# Fitting a minibinder to a bacterial phosphoesterase

An arginine stands out on one helix of this bacterial phosphoesterase, a positive charge beside a run of mostly greasy side chains. That helix and a few nearby loops form the site for a 64-residue minibinder with three helices of its own.

Target sequence: MKIGVISDTHLSAPSGLTSSITHWLRNSRTLDEIRNILATYFAGVERIIHAGDFVDETVVEMLQEFAPLEAVHGNADGPQIQKRFPSHKILELGGFRIGLTHGDGAPHGIMGRVRQHFDQVDAIVFGHTHQPLNMRHNGILYFNPGSPTDRLFAPCHSIGMLELTQSIRGELICL

Starting binder: GDFENYEKAYTILDKVDAGEFDVSDPDDYRMIMQVIDFYKSKGKDNIPLMIFLIFLILKAELNQ

Co-folded model of the target and the binder:
């Protein structure tokens, strides 16, 4: 079972010159560019996970073109996204329990902070830091796909994949 | 740390998008100056952002 994983897209519809500039300052890619990337990398996935900070509902609609979406909201998401998705949840997929939450605070100590939401999980998928992470610690896979768009502080642009076989494995895809 | 200043940069841009950023507000002025000083210490790390932040300050001064 293959699951596409994306987070911290931060895509919005600019409403004038100022918002077009601020959007460009923080984002290296448009919605259409992300759609084209996902047509390559998320082809044939059975689910998509978005770990929060969409920001616009058009991102939800675009992701749903590829596969059923599982998501949480993040700190940048507005009321419509917050009503649609919870702050955290547990997914039961491929015989695994996957905790899903956006995360908070600095990158240092983030694994401990996201862990606090979940008991008895095989993996925790999160975002927030815009820093990709694929690390197993104390039997739990900690997976952050990074951000495909962030121009301000992401060390690179990335998405992710989870593969569920006899084990759960993560893959980071550098864009 | 560095992450806090990156978050301030996002906060400034979010407030600008919402029409809520006001250079005459002492808290907003301190925040934009902290981010400018941070990116200056990084050298070349984000020249377009620096130009935009300086523009926000200059725009407010010209509208006095």
């Amino acid at each position: 079972m293959k699951i596409g994983v994306i987070s911290d897209t931060h895509l919005s519809a600019p409403s004038g010159l100022t918002s077009s500039i601020t959007h460009w300052l923080r984002n290296s890619r448009t919605l259409d560019e992300i759609r084209n990337i996902l047509a390559t990398y998320f082809a044939g996935v059975e689910r998509i996970i978005h770990a929060g900070d969409f920001v616009d509902e058009t991102v939800v609609e675009m992701l749903q073109e590829f596969a059923p979406l599982e998501a949480v909201h993040g700190n940048a998401d507005g009321p419509q996204i917050q009503k649609r998705f919870p702050s955290h949840k547990i997914l039961e997929l491929g015989g695994f329990r996957i905790g899903l939450t956006h995360g908070d605070g600095a990158p240092h100590g983030i694994m401990g902070r996201v862990r606090q939401h979940f008991d008895q999980v095989d993996a925790i998928v999160f975002g927030h830091t815009h820093q990709p992470l694929n690390m197993r610690h104390n039997g739990i896979l900690y997976f952050n796909p990074g951000s495909p768009t962030d121009r301000l502080f992401a060390p690179c642009h990335s998405i992710g994949m989870l593969e569920l076989t006899q084990s759960i494995r993560g893959e980071l895809i550098c864009l | 740390g560095d992450f806090e200043n990156y978050e301030k940069a996002y906060t400034i841009l979010d407030k600008v998008d919402a029409g809520e950023f006001d250079v005459s507000d002492p808290d907003d002025y301190r925040m934009i100056m902290q981010v400018i000083d941070f990116y200056k210490s990084k050298g070349k790390d984000n020249i377009p952002l620096m130009i935009f932040l300086i523009f926000l300050i200059l725009k407010a001064e010209l509208n006095q």

The arginine is the target's R26, and it forms salt bridges with D14 and D17 on the binder's first helix. Along that same helix, L13 rests against target T22, L25 and R26, Y10 hydrogen bonds to target D150, and F3 and Y6 lean on target F153. Binder Y39, on the second helix, hydrogen bonds to the backbone of target L152, while the third helix meets target I21, W24 and L25.

Every structure and outcome here comes from computer prediction, with nothing measured in the lab. Each mutant is built from the best design so far, called the working design, and compared with it.

## 1. F3W and D45P

With F3W and D45P, the binder ranks far better. W3 keeps the old ring's contacts with target A106, P107, T129 and F153, and also reaches G105. Position 45, in the binder's third helix, has no lasting contact before or after.

The pose shifts, bringing binder I47 onto target L25 and L152, while binder P48 leaves target W24. The broader ring plausibly covers the loops better, though proline could also help by stiffening the binder. Both mutations enter the working design.

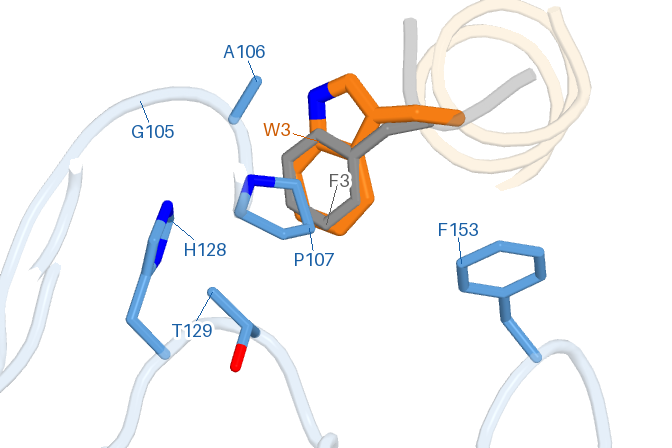
F3W beside target G105, A106, P107, T129 and F153, with the old side chain in gray, the new one in orange and target residues in blue. Each close-up shows one of several predicted models, with close polar atoms joined by dashes; the text counts only contacts that most of the models share.

## 2. Y10Q, L13M and I51F

Y10Q, L13M and I51F make predicted binding far weaker. In the working design, Y10 hydrogen bonds to target D150, and L13 and I51 both touch target L25. The mutant cannot be placed reliably, so there are no new contacts to show which mutation matters.

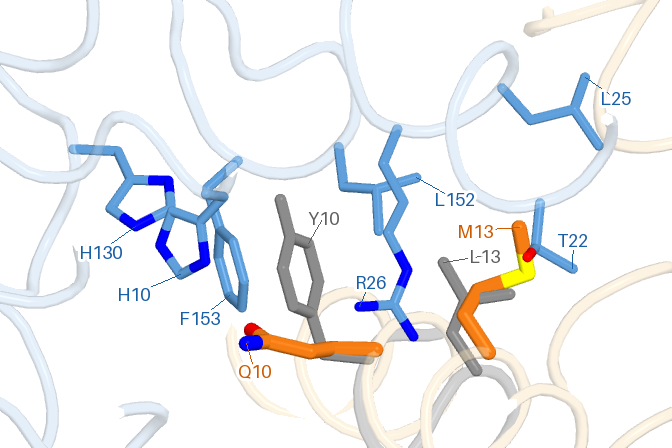
L13M and Y10Q with target T22, L25, R26, H130 and L152.

## 3. L13M, I51F, I54L and L56M

The mutant carrying L13M, I51F, I54L and L56M ranks better. M13 loses a backbone hydrogen bond to target R26, but still lies against T22, L25 and R26 and now reaches L152. Binder L54 extends its position's coverage from target I21 to T18 and T22. Binder F51 stays on target L25, and M56 makes no stable contact.

Wider nonpolar packing is a likely explanation, though no single mutation can take the credit. All four are carried forward.

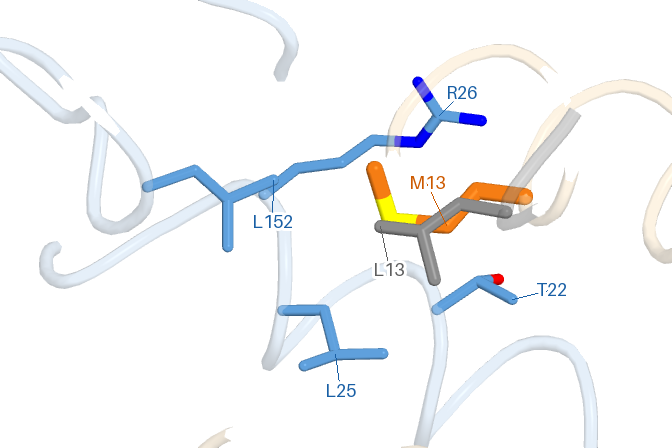
L13M among target T22, L25, R26 and L152.

## 4. Y10Q, M13S, M50W and L53M

After Y10Q, M13S, M50W and L53M, the modelled interaction gets far weaker, and no trustworthy pose emerges. Serine is probably too short to span target T22 and L152 as M13 does. Tryptophan may also crowd the spot where binder M50 meets target I21, W24 and L25.

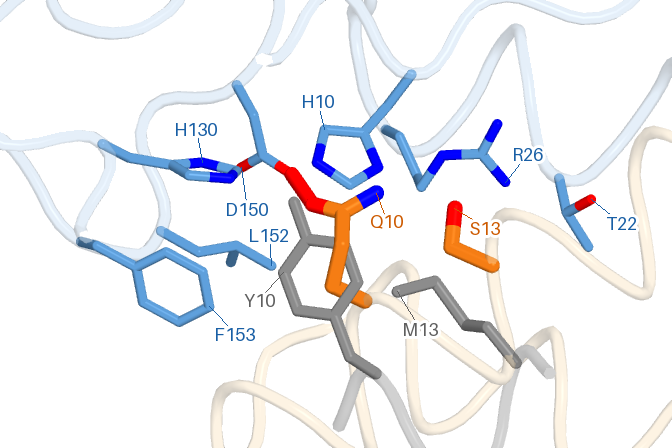
Y10Q and M13S near target T22, R26, D150 and L152.

## 5. Y6F, M13F, I47P and L54F

Combining Y6F, M13F, I47P and L54F ranks far worse and leaves the binder's placement uncertain. Rigid rings may fit the target helix poorly where M13 and L54 sit. Proline could also distort the binder's third helix, where I47 touches target R151 and L152.

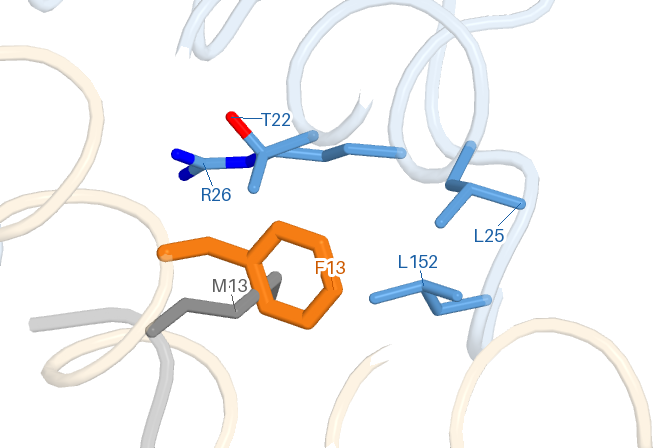
M13F beside target T22, L25, R26 and L152.

## 6. Y10Q, N46H and K59E

With Y10Q, N46H and K59E, predicted binding is far weaker. The mutations remove a tyrosine lying against target R26, L152 and F153, alter the binder's contact with target W24, and reverse a charge outside the interface. Without a dependable pose, the cause stays open.

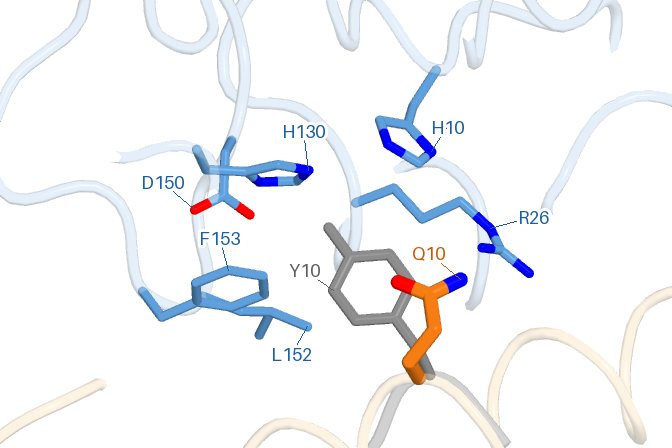
Y10Q, laid onto the working design's pose, near target R26, D150, L152 and F153.

## 7. W3E, Y6V and M13D

W3E, Y6V and M13D rank far worse. The binder docks differently, with E3 against target H108 and V6 against target A106. D13 gains a salt bridge to target R26 but also sits near the negative charge of target D150. That repulsion and the lost aromatic packing probably outweigh the new ion pair.

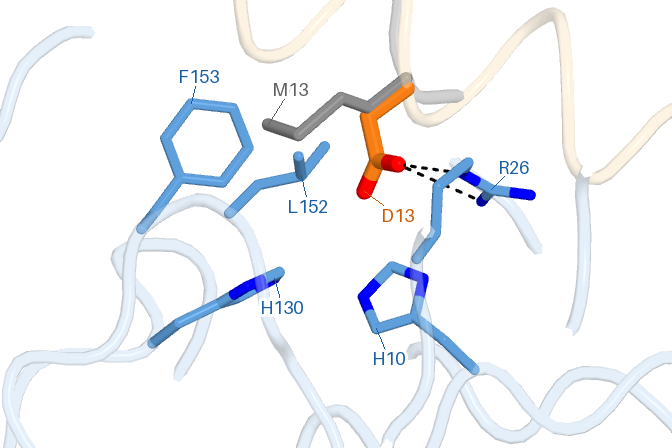
M13D near target R26, L152 and F153, with the old binder laid onto the new pose.

## 8. A18N and P48A

A18N and P48A leave the ranking essentially unchanged. Neither binder position holds a lasting contact before or after, which likely explains the tolerance. Binder N46 slips off target W24 at no evident cost. The working design stays as it is.

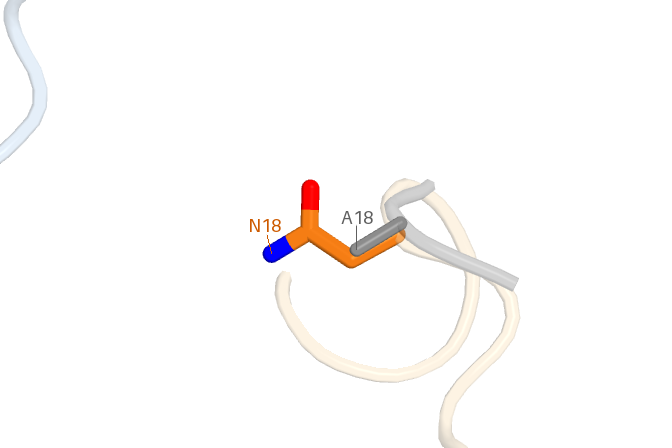
A18N, with no target residue close enough to draw.

## 9. Y10E, Y39H and L58S

Y10E, Y39H and L58S weaken the modelled interaction greatly, leaving no credible pose. Glutamate would put a negative charge near target D150, the tyrosine's hydrogen bond partner. Histidine may be too short to reach the backbone of target L152 as binder Y39 does. Either could contribute.

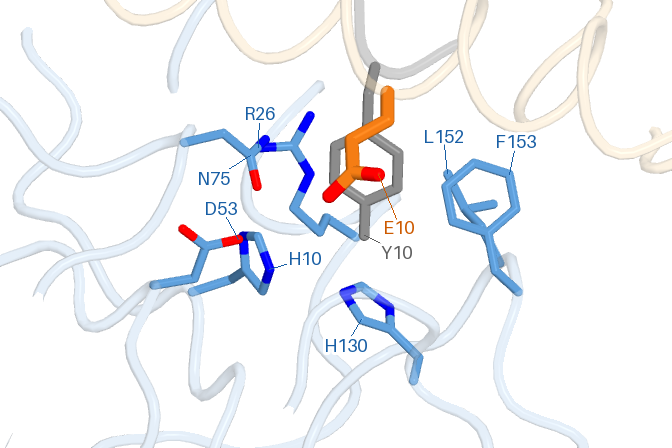
Y10E with target H10, R26, D53, H130 and F153.

## 10. Y6R, Y10L, D14S and V16I

Together, Y6R, Y10L, D14S and V16I rank far worse. In a shifted pose, R6 and L10 still touch target F153 but lose L152, and the hydrogen bond to target D150 disappears. S14 gives up the salt bridge to target R26, while I16 leaves target T22 and only grazes T18. The drop may reflect these losses adding up along the binder's first helix.

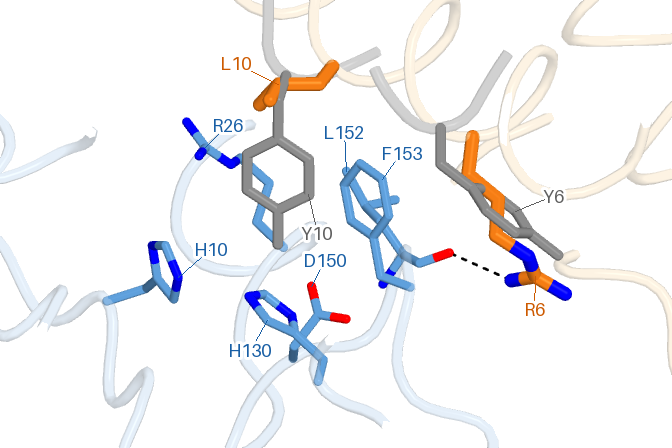
Y10L and Y6R near target R26, D150, L152 and F153.

## 11. W3I and I47W

For W3I with I47W, predicted binding is much weaker. The binder shifts, and I3 meets target H108 instead of the loop surface around P107 and F153. W47 loses isoleucine's contacts with target R151 and L152 and finds no replacement. Both positions remain hydrophobic, which suggests that shape matters too.

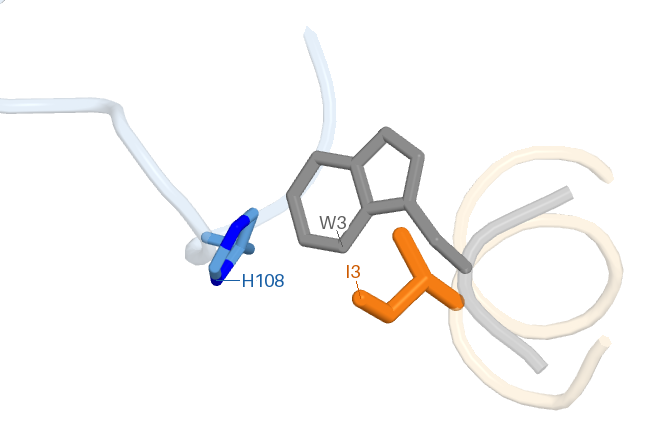
W3I beside target H108, with the old binder laid onto the new pose.

## 12. W3L, A9M, I47F and F51S

The W3L, A9M, I47F and F51S mutant ranks far worse. Its placement is unreliable, so only the old contacts offer clues. Leucine has less surface than W3 for the target loops, and serine removes the ring resting on target L25. The larger M9 and F47 might also crowd target L152.

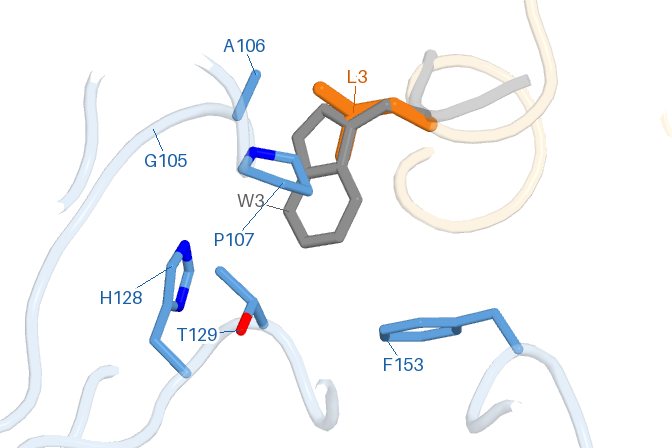
W3L, laid onto the working design's pose, with target A106, P107, T129 and F153.

## 13. Y10Q, I36M and N46H

With Y10Q, I36M and N46H, predicted binding is stronger. Q10 trades the tyrosine's packing and its bond to target D150 for a hydrogen bond to target R26, a natural partner for an amide oxygen. M36 stays off the interface, and H46 only brushes target W24. All three join the working design.

Y10Q also appears in mutants 2, 4 and 6, so their poor results cannot be blamed on glutamine alone. Mutant 6 differs from this one only in having K59E and lacking I36M. Neither position has a steady target contact in the working design, so contacts do not explain the gap.

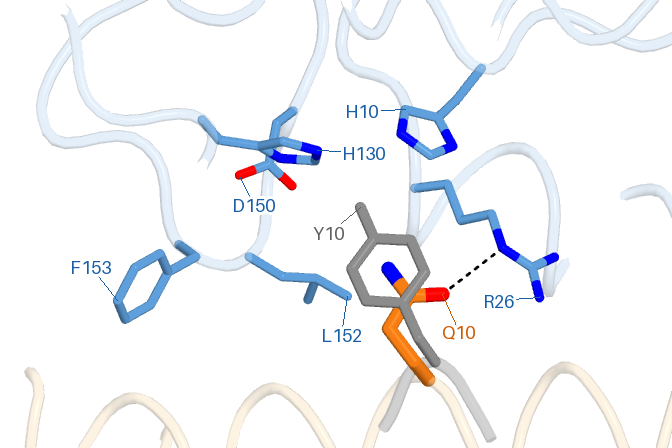
Y10Q among target R26, H130, D150, L152 and F153.

## 14. Q10Y, M13L, Q34E and L54I

Q10Y, M13L, Q34E and L54I rank worse. Y10 regains its hydrogen bond to target D150 in place of glutamine's bond to target R26. L13 loses target L152, I54 loses target T18 and T22, and E34 sits outside the interface. The narrower packing at binder positions 13 and 54 may be responsible, mirroring mutant 3.

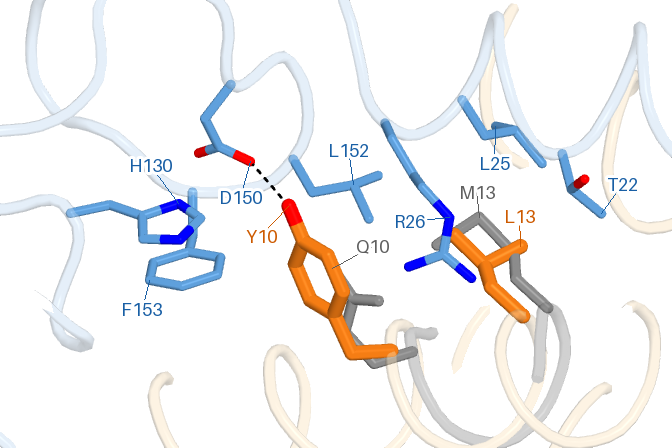
M13L and Q10Y with target T22, L25, R26, D150 and L152.

## 15. Y6R and M13L

The modelled interaction for Y6R plus M13L gets weaker. R6 holds on to target F153, and L13 recovers the backbone hydrogen bond to target R26, but both lose touch with target L152. Covering that leucine appears to be worthwhile, although the two mutations cannot be separated here.

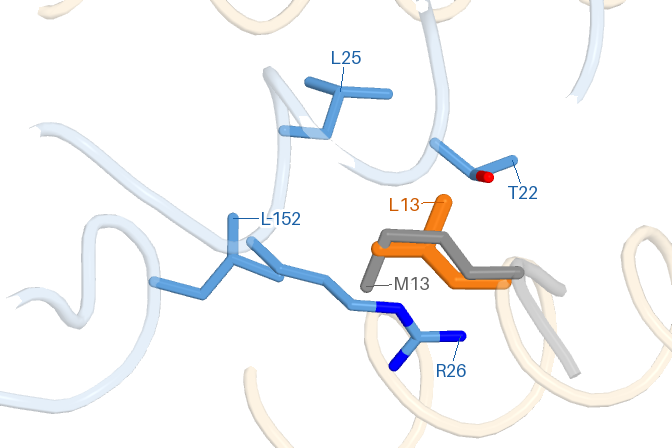
M13L beside target T22, L25, R26 and L152.

## 16. W3F, Y39D, M50L and L58Q

W3F, Y39D, M50L and L58Q rank far worse, with no reliable pose. Phenylalanine at position 3 docks in the starting design, so the smaller ring may be only part of the story. Aspartate removes the tyrosine that both covers and hydrogen bonds to target L152, and branched leucine may fit target I21, W24 and L25 less well than M50.

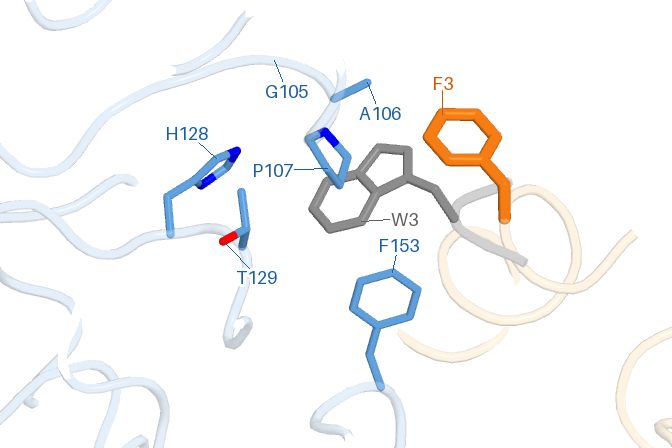
W3F, laid onto the working design's pose, near target A106, P107, H128 and F153.

## 17. W3Y, F51R and L54I

Under W3Y, F51R and L54I, predicted binding falls sharply and the docking becomes uncertain. Tyrosine offers the target loops a smaller ring, arginine brings a charge to target L25, and isoleucine at 54 covers less of the target helix in earlier designs. Any of these could play a part.

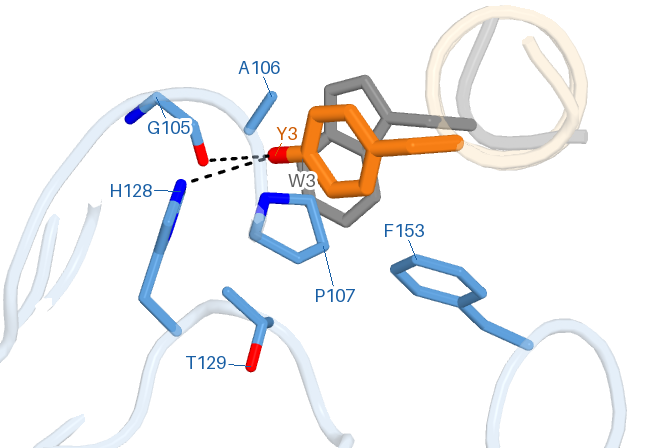
W3Y with target A106, P107, H128, T129 and F153.

## 18. F51K and E61L

The pair F51K and E61L ranks far worse. K51 leaves target L25, and L61 loses glutamate's faint contact with target T18. As the pose shifts, binder I47 comes off target L152 and binder M50 off target I21 and W24. Lysine on a greasy patch is the likelier cause, though it is not tested alone.

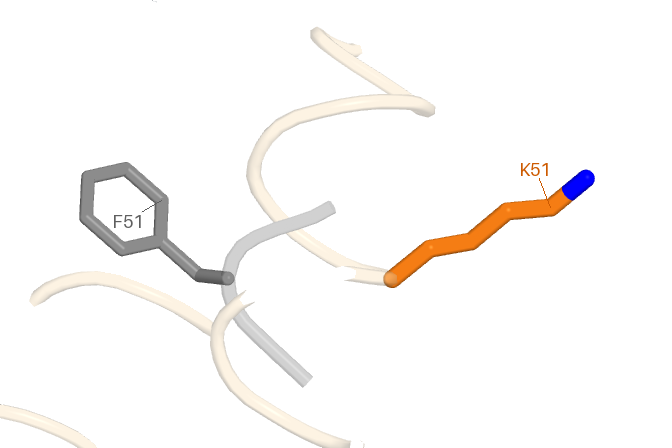
F51K, with the old binder laid onto the new pose and no target residue close enough to draw.

## What this target wants from a binder

The best design overall is mutant 13, which ranks far better than the start and has a confidently predicted interface. It carries F3W, Y10Q, L13M, I36M, D45P, N46H, I51F, I54L and L56M.

Final binder: GDWENYEKAQTIMDKVDAGEFDVSDPDDYRMIMQVMDFYKSKGKPHIPLMFFLLFMILKAELNQ

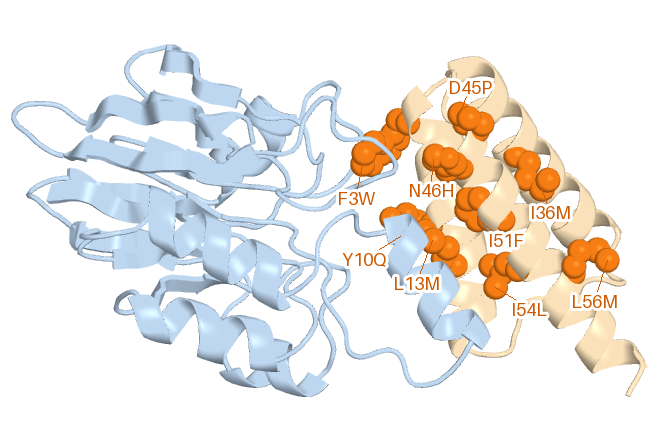
The final complex, with the target in pale blue, the binder in pale orange and side chains that differ from the start as orange spheres.

Because the mutations come in groups, preferences at single positions are inferences. On the binder's first helix, the predictions favor a broad aromatic at position 3, with tryptophan covering target A106, P107, H128, T129 and F153. They also favor surrounding target L152 with tyrosine at 6, flexible methionine at 13, hydrogen-bonding tyrosine at 39 and isoleucine at 47.

Around target R26, the favored partners are polar: acidic D14 and D17 for salt bridges, and Q10 for a hydrogen bond. Position 10 depends on context, since tyrosine also docks well and glutamine fares very differently with different companions.

The rest of the target helix suits nonpolar side chains. Binder V16 meets target T22, while M50, F51, L53, L54 and I57 on the binder's third helix cover the face running from target L17 to L25.

The predictions argue against shrinking position 3, putting short polar residues at 13, replacing the tyrosine at 39, adding bulky rings or proline at 47, and placing a charge at 51. They favor keeping the binder's acids beside the target's arginine, with closely fitting hydrophobic side chains on the surfaces to either side.